# Substitutions in a nanobody directed at a dynein light chain

The surface that the nanobody covers on the dynein light chain of *Blepharisma stoltei* consists of two helices and the loop between them. It mixes exposed hydrophobic side chains with polar and charged ones.

Target sequence: MSRIPFAQLKEEAERLVNRLVDESLAEVPYQEDKVESWCSNIPQSIIRNLHEFNKGFKFCATCVITRKNSSSLHINSTCLWNPSLDGFIVVKWENATMHCIINVFAIAL

Starting nanobody (VHH, 119 residues): QVKLQESGGGLVQPGESLTLSCAVSVRISSFLRIGWYRQAPGKQREMVASIILGPDLYYLDSVKGRFTVSRDNTKNTVKLQMNSLKPEDTAIYYCNARGVERAESYEYWGQGTQVTVSS

Modelled complex:
């Protein structure tokens, strides 16, 4: 079976991640007692959905949630991998009270 | 096609209780978020209580401690137990479910059920 580069799937993956976060947290205010659970459950749901239709990759996802008006945040990632097949996306999402930043890394099998 | 059907609304006196039920035609575990909105005359629709990402519960501040949202995966129903009802709770209550499948968002609404708390 020919391996498909992640670059061909990137836009669809970005839409999925953005829609999944939005459908989960739109209109939901930041809640200190819930954010740990959201940071666990959101990336789990993202990976499950990506894997369902993209069996040729291992996926890793991270989730950061911050309250709006917090200190500034800078996040960077670097990878030593096969850039012709592997890839990543960064999705930045927000609502009235919080920011959510999702990184997804896809490594071809 | 997904159907959401509310029941259990009615007219009650202050301090009384009602249980709303939402029957869902598909497995409720397939949604990222399912719960209840309400809309009073002349006001914007507001989220009252929701089950988010499986186990997490959200409640509007004004209903915390009085309302309880729960689900029964076996009967495919979501319930809203409303205790200590106040005239301010008078509204049409809507069941709402949201999710994503194959990178497509979906959202469903029920028809609504009227809850009236006499003043």
């Amino acid at each position: 079976m020919s391996r498909i580069p992640f670059a061909q799937l990137k836009e669809e993956a970005e839409r999925l991640v953005n829609r999944l976060v939005d459908e989960s947290l739109a209109e939901v205010p930041y809640q200190e007692d819930k954010v740990e659970s959201w940071c666990s459950n959101i990336p789990q749901s993202i990976i499950r959905n990506l894997h369902e239709f993209n069996k040729g990759f291992k996926f890793c996802a991270t989730c950061v949630i911050t309250r709006k008006n917090s200190s500034s945040l800078h996040i960077n990632s670097t990878c030593l991998w096969n850039p012709s097949l592997d890839g990543f996306i960064v999705v930045k999402w927000e609502n009235a009270t919080m920011h959510c930043i999702i990184n997804v890394f896809a490594i071809a099998l | 096609q997904v159907k959401l059907q509310e029941s259990g609304g009615g007219l009650v006196q202050p301090g009384e209780s009602l249980t709303l039920s939402c029957a869902v035609s598909v497995r409720i575990s397939s949604f990222l978020r399912i719960g209840w909105y309400r809309q009073a005359p002349g006001k914007q629709r507001e989220m009252v209580a929701s089950i988010i990402l499986g186990p997490d519960l959200y409640y509007l501040d004004s209903v915390k401690g009085r309302f309880t949202v729960s689900r029964d995966n076996t009967k495919n129903t979501v319930k809203l137990q409303m205790n200590s009802l106040k005239p301010e709770d008078t509204a049409i209550y809507y069941c709402n479910a949201r999710g994503v499948e194959r990178a497509e968002s979906y959202e469903y609404w029920g028809q609504g059920t009227q809850v009236t708390v006499s003043s």

Residues are numbered sequentially along each chain, without an antibody numbering scheme. Every structure here, and every gain, loss or absence of change in binding, is a computational estimate rather than a measurement. Each trial modifies the reference, the best design so far, which is initially the starting nanobody.

## Phenylalanine in place of Leu32 and lysine in place of Arg98

The binder's Leu32, in CDR1, rests against target Leu20, while Arg98, in CDR3, forms a salt bridge with target Glu23. Predicted binding under these substitutions is severely impaired. No reliable complex emerges. The ring may be too bulky or the lysine too short, but the pair cannot be separated.

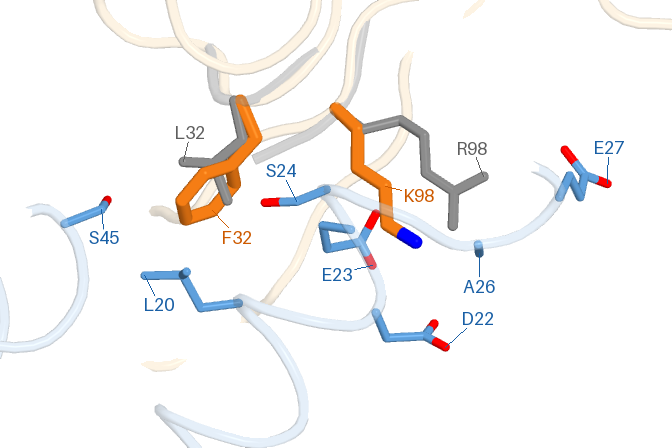
Phenylalanine in place of Leu32 and lysine in place of Arg98, overlaid on the reference pose near target Leu20 and Glu23, with old side chains gray, new ones orange and target residues blue. Throughout, dashed lines are the polar contacts of just the one model drawn; the text counts only contacts that most of the models share.

## Threonine in place of Arg33

In CDR1, Arg33 donates hydrogen bonds to the target backbone at Ser24 and Ala26 and pairs with target Glu27. For the threonine variant, the computed affinity declines steeply. Its position on the target is unresolved. Threonine is short and neutral, so it presumably cannot serve these carbonyl and carboxylate oxygens.

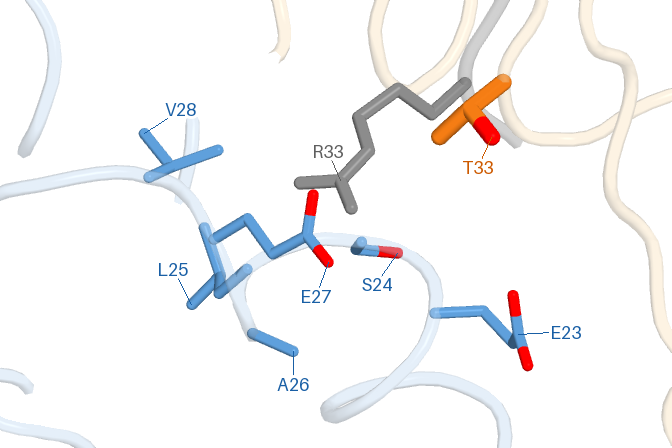
Threonine in place of Arg33, with target Ser24, Ala26 and Glu27.

## Lysine in place of Glu107

Glu107, in CDR3, has no persistent contact with the target. The lysine variant is predicted to perform far better than the reference. Lys107 lies against target Glu23 and forms a salt bridge with it, and the binder's Arg102 gains a salt bridge to target Glu12. Reversing the charge probably turns repulsion near an acidic patch into attraction. This variant becomes the reference.

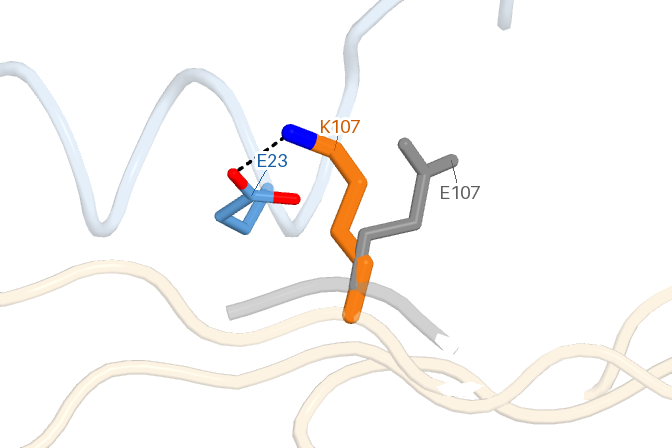
Lysine in place of Glu107, with target Glu23.

## Isoleucine in place of Val100 and serine in place of Glu101

Within CDR3, Val100 sits against target Leu16, Arg19, Leu20 and Glu23, whereas Glu101 only grazes target Asn49. Together, the substitutions render the binder more potent in the prediction.

Ile100 keeps valine's partners. The backbones of Ser101 and Arg102 now hydrogen-bond to target Arg19, and Arg102 also leans on target Glu12. The binder's Ala103 gives up its hold on target Leu16 and Arg19, and Asp56 leaves target Lys34. Fuller hydrophobic packing or a resettled loop could explain the gain, although neither substitution is tested alone. Both join Lys107 in the reference.

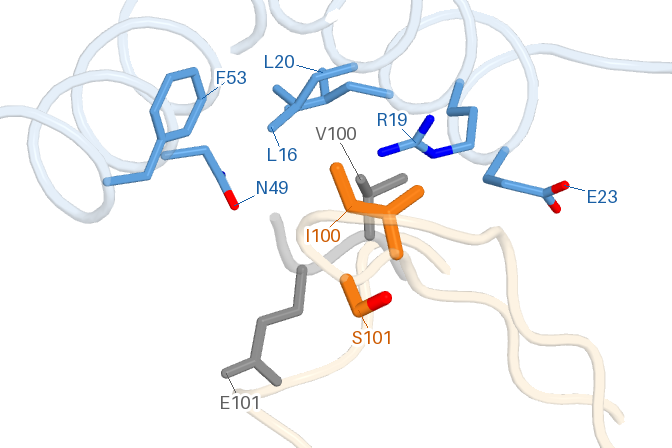
Isoleucine in place of Val100 and serine in place of Glu101, with target Leu16, Arg19, Leu20, Glu23 and Asn49.

## Arginine in place of Tyr58 and glutamate in place of Ser105

Tyr58, in CDR2, covers target Pro29, and Ser105, in CDR3, hydrogen-bonds to target Glu23. Modelled binding under this pair is greatly impaired. No dependable pose is found. Losing the ring against proline and placing one carboxylate beside another are both plausible causes.

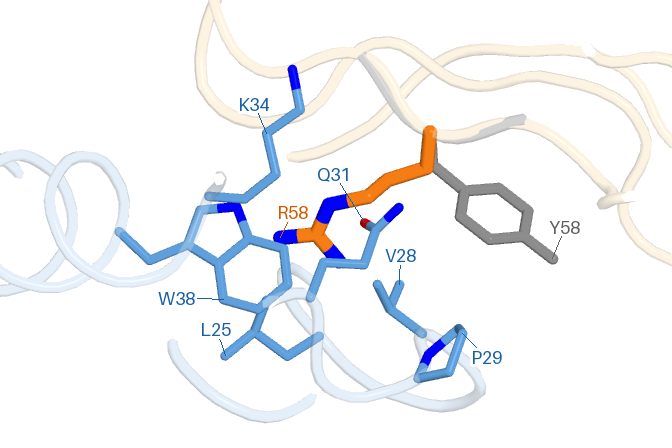
Arginine in place of Tyr58, overlaid on the reference pose near target Val28 and Pro29.

## Methionine in place of Ile100

The binder's Ile100 contacts target Leu16, Arg19, Leu20 and Glu23. With methionine, the expected affinity falls sharply, and the complex becomes uncertain. Hydrophobicity alone appears insufficient: the site may prefer the compact, β-branched shape of valine and isoleucine to a long, flexible chain.

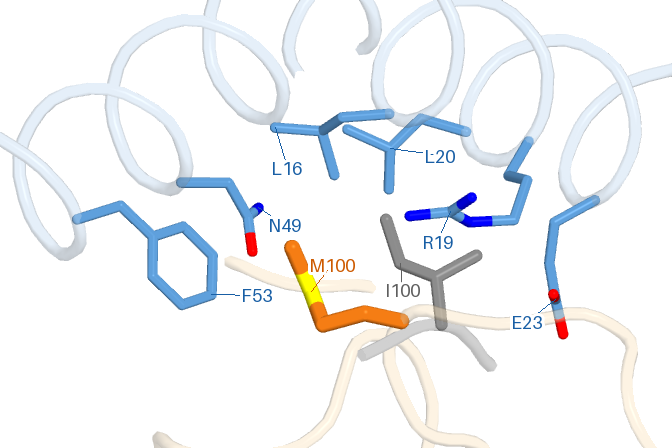
Methionine in place of Ile100, with target Leu16, Arg19, Leu20 and Glu23.

## Histidine in place of Leu32

The binder's Leu32 makes a nonpolar contact with target Leu20. The histidine variant performs far worse than the reference in the calculation. His32 still meets target Leu20, and Tyr58 picks up target Gln31, but Lys107 loses its contact and salt bridge with target Glu23. A flat, polar ring may fit poorly here and shift the binder enough to disturb CDR3.

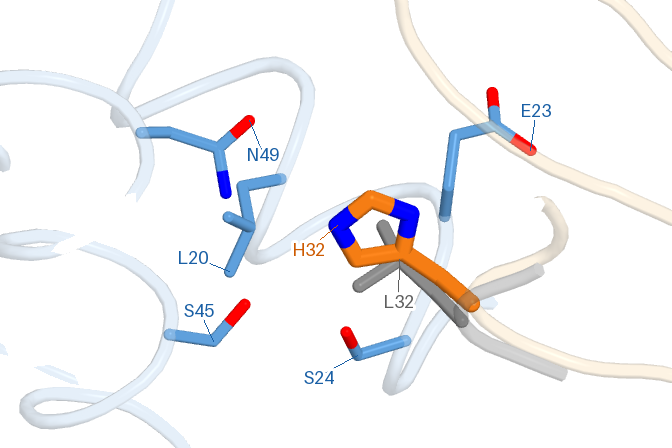
Histidine in place of Leu32, with target Leu20, Glu23 and Ser24.

## Asparagine in place of Asp56

In CDR2, Asp56 hydrogen-bonds to target Ser37 and abuts target Trp38. Asparagine renders the binder much less potent, as modelled. The bond to Ser37 survives, but the Trp38 contact does not. Farther away, Ser101 and Arg102 lose their backbone bonds to target Arg19, and Arg102 no longer rests on target Glu12. The negative charge may matter, perhaps because target Lys34 is nearby, but the local contacts do not explain the distant losses.

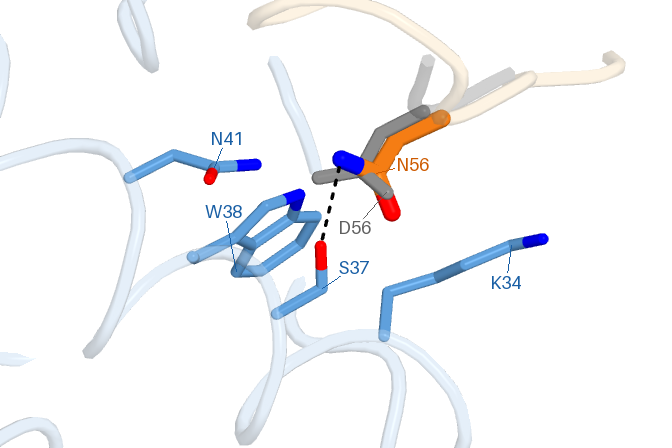
Asparagine in place of Asp56, with target Lys34, Ser37 and Trp38.

## Glutamine in place of Arg33

In the current reference, the binder's Arg33 bonds to the target backbone at Ser24 and Ala26. Predicted binding with glutamine is heavily impaired, with no trustworthy arrangement of the chains. Glutamine can donate hydrogen bonds but, like threonine, lacks arginine's reach and charge, which may be needed at this helix end.

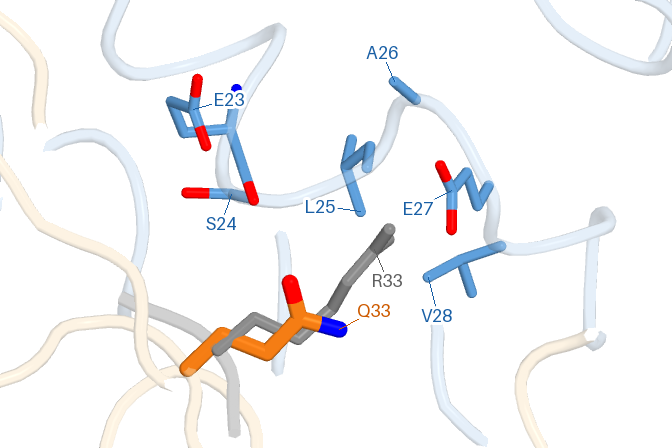
Glutamine in place of Arg33, with target Ser24, Ala26 and Glu27.

## Tryptophan in place of Leu32

This trial again alters the contact between the binder's Leu32 and target Leu20. For the tryptophan variant, the computed affinity drops markedly, and no binding mode is established. Together with the phenylalanine and histidine variants, this suggests a space that suits an aliphatic side chain better than a ring.

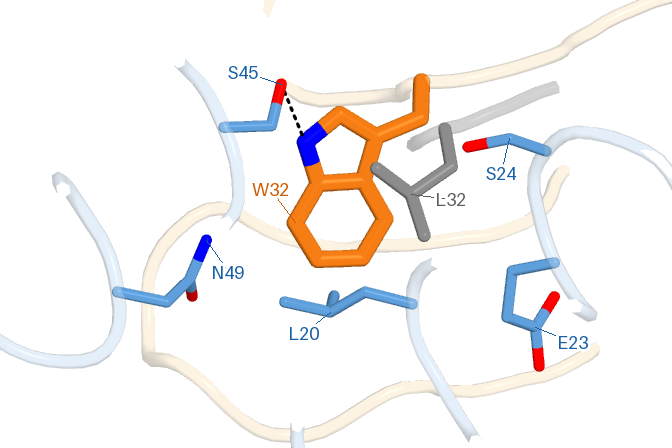
Tryptophan in place of Leu32, with target Leu20, Ser24 and Ser45.

## Serine in place of Leu53 and glutamine in place of Tyr106

Leu53, in CDR2, nestles among target Ser24, Asn41 and Ile42, with a backbone hydrogen bond to Asn41. Tyr106, in CDR3, only brushes target Glu23. The variant is expected to perform worse than the reference.

Ser53 retains the backbone bond and adds a hydrogen bond to target Ser24, but leucine's packing is gone, and Gln106 makes no lasting contact. The new polar bond may not repay the lost hydrophobic surface, although the change at 106 could also contribute.

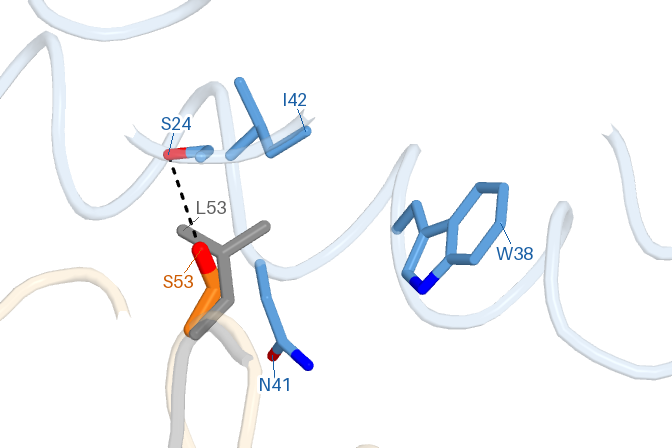
Serine in place of Leu53, with target Ser24, Asn41 and Ile42.

## Lysine in place of Arg33 and arginine in place of Ser101

The binder's Arg33 engages the target backbone at Ser24 and Ala26, and the backbone of Ser101 bonds to target Arg19. These substitutions render the binder far less potent in the model, and its placement is unclear. Lysine keeps the charge but lacks the forked guanidinium group suited to bridging carbonyls. Arg101 might equally be repelled by target Arg19, so the cause remains open.

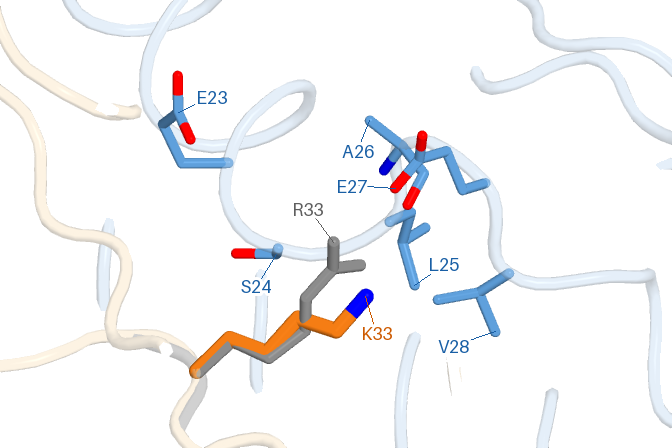
Lysine in place of Arg33, overlaid on the reference pose near target Ser24 and Ala26.

## Histidine in place of Ile100 and threonine in place of Ser105

The binder's Ile100 lies on the target helix from Leu16 to Glu23, and Ser105 hydrogen-bonds to that same Glu23. Computed binding under this pair is severely impaired. The chains adopt no convincing pose. A polar ring may suit the leucine patch poorly, or threonine's extra methyl group may crowd position 105.

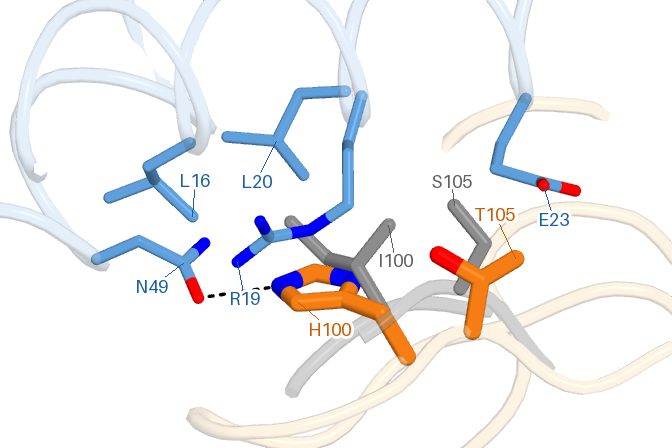
Histidine in place of Ile100 and threonine in place of Ser105, with target Leu16, Arg19, Leu20 and Glu23.

## Tyrosine in place of Ser105

The binder's Ser105 sits close against target Glu23 and hydrogen-bonds to it. With tyrosine, the predicted affinity declines steeply, leaving no well-defined complex. The hydroxyl is retained but carried much farther out, on a ring for which there is probably no room.

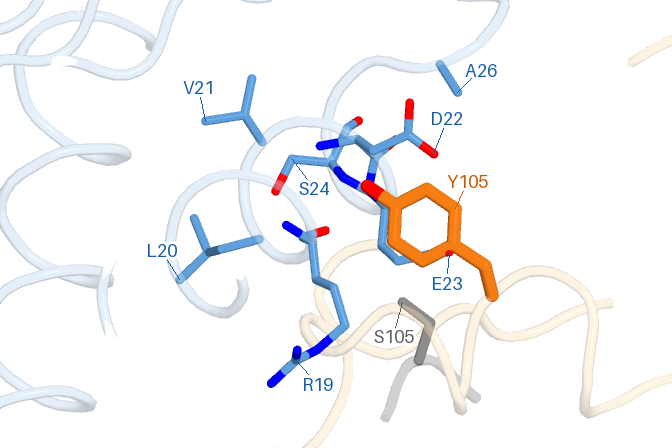
Tyrosine in place of Ser105, overlaid on the reference pose near target Arg19 and Glu23.

## Histidine in place of Ile100 and leucine in place of Arg102

The binder's Ile100 occupies the patch around target Leu16 and Leu20. Arg102 touches target Phe53, pairs with target Glu12 and bonds through its backbone to target Arg19. This variant is predicted to perform far worse than the reference.

His100 leaves the target, and Leu102 moves onto target Leu16, Arg19, Leu20 and Asn49, keeping the backbone bond but abandoning Glu12 and Phe53. Elsewhere, the binder's Leu57, Tyr58 and Arg98 gain contacts with target Lys34, Gln31 and Asp22, respectively. The loop seems to rearrange so that an aliphatic residue still covers the patch, yet the new contacts apparently do not compensate.

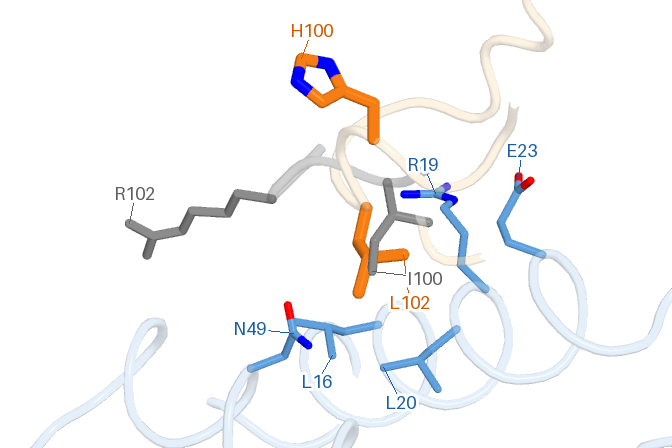
Leucine in place of Arg102 and histidine in place of Ile100, with the reference overlaid on the new pose near target Leu16, Arg19 and Leu20.

## Leucine in place of Ala103

Ala103, in CDR3, now makes only glancing contact with target Arg19. Leucine renders the binder neither more nor less potent in the prediction. It merely skims target Glu12 and Arg19, while the binder's Leu57 gains a backbone bond to target Lys34 and Tyr58 reaches target Gln31. The side chain probably faces mostly solvent. The reference keeps alanine.

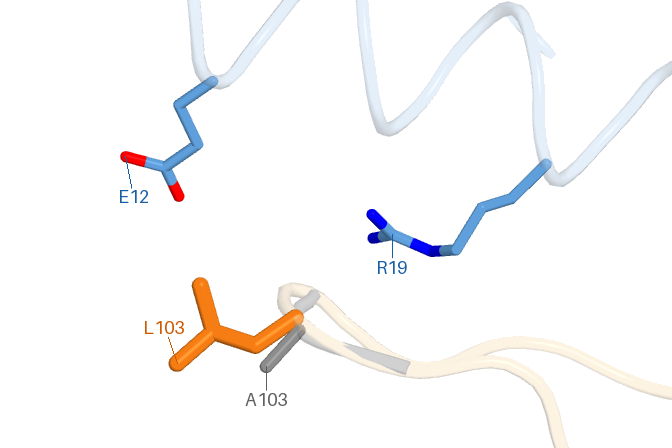
Leucine in place of Ala103, with target Glu12 and Arg19.

## Glycine in place of Ser105

The hydroxyl of the binder's Ser105 is a hydrogen-bond partner for target Glu23. Modelled binding with glycine is impaired, though less than with tyrosine. Gly105 only grazes target Arg19 and Glu23. The binder's Ala103 settles against target Arg15 and Leu16, but Ser101 and Arg102 lose their backbone bonds to target Arg19, and Arg102 its packing on target Glu12. Glycine likely avoids crowding while sacrificing the hydroxyl and loosening the loop.

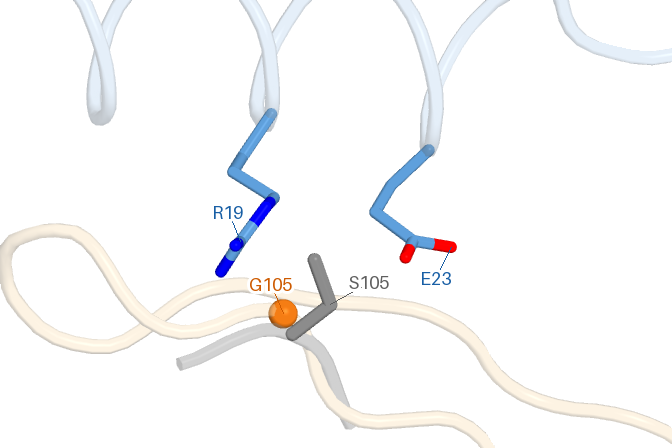
Glycine in place of Ser105, with target Arg19 and Glu23.

## The resulting design

The best design overall carries isoleucine in place of Val100, serine in place of Glu101 and lysine in place of Glu107. It is predicted to bind far better than the starting nanobody, through a well-defined interface.

Final sequence: QVKLQESGGGLVQPGESLTLSCAVSVRISSFLRIGWYRQAPGKQREMVASIILGPDLYYLDSVKGRFTVSRDNTKNTVKLQMNSLKPEDTAIYYCNARGISRAESYKYWGQGTQVTVSS

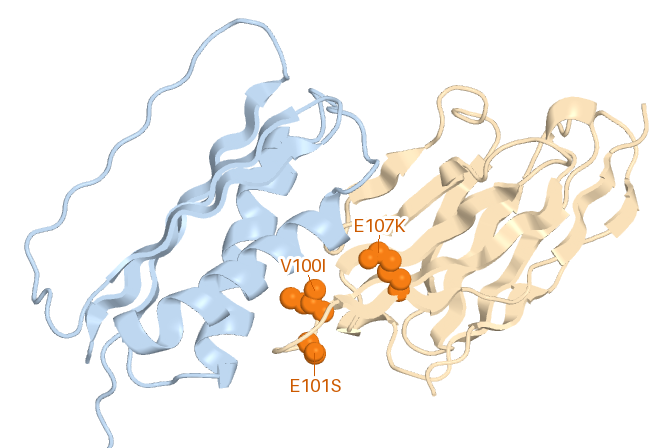
The final complex, with the target pale blue, the binder pale orange and the substituted side chains as orange spheres.

## What the target asks of a binder

The predictions favor positive charge around target Glu23 and Glu27, supplied by the binder's Arg98 and Lys107, with a small hydroxyl at binder position 105. They favor arginine at 33 for the target backbone at Ser24 and Ala26, and aspartate at 56 beside target Ser37 and Trp38. For the patch at target Leu16 and Leu20, they favor leucine at binder position 32 and a β-branched hydrophobic residue at 100, with the adjoining backbone bonded to target Arg19.

The binder's Leu53, Tyr58 and Arg102 also appear worth keeping, although they, like Arg98, are replaced only in pairs. Its framework residues Tyr37 and Met47, and Ile52 in CDR2, meet the target loop at Glu27 and Val28 but remain untested. Binder position 103 tolerates leucine without benefit.

On the binder, the predictions disfavor rings at 32, shorter neutral residues at 33, asparagine at 56, methionine or histidine at 100, bulk or glycine at 105, and negative charge near the target's Glu23.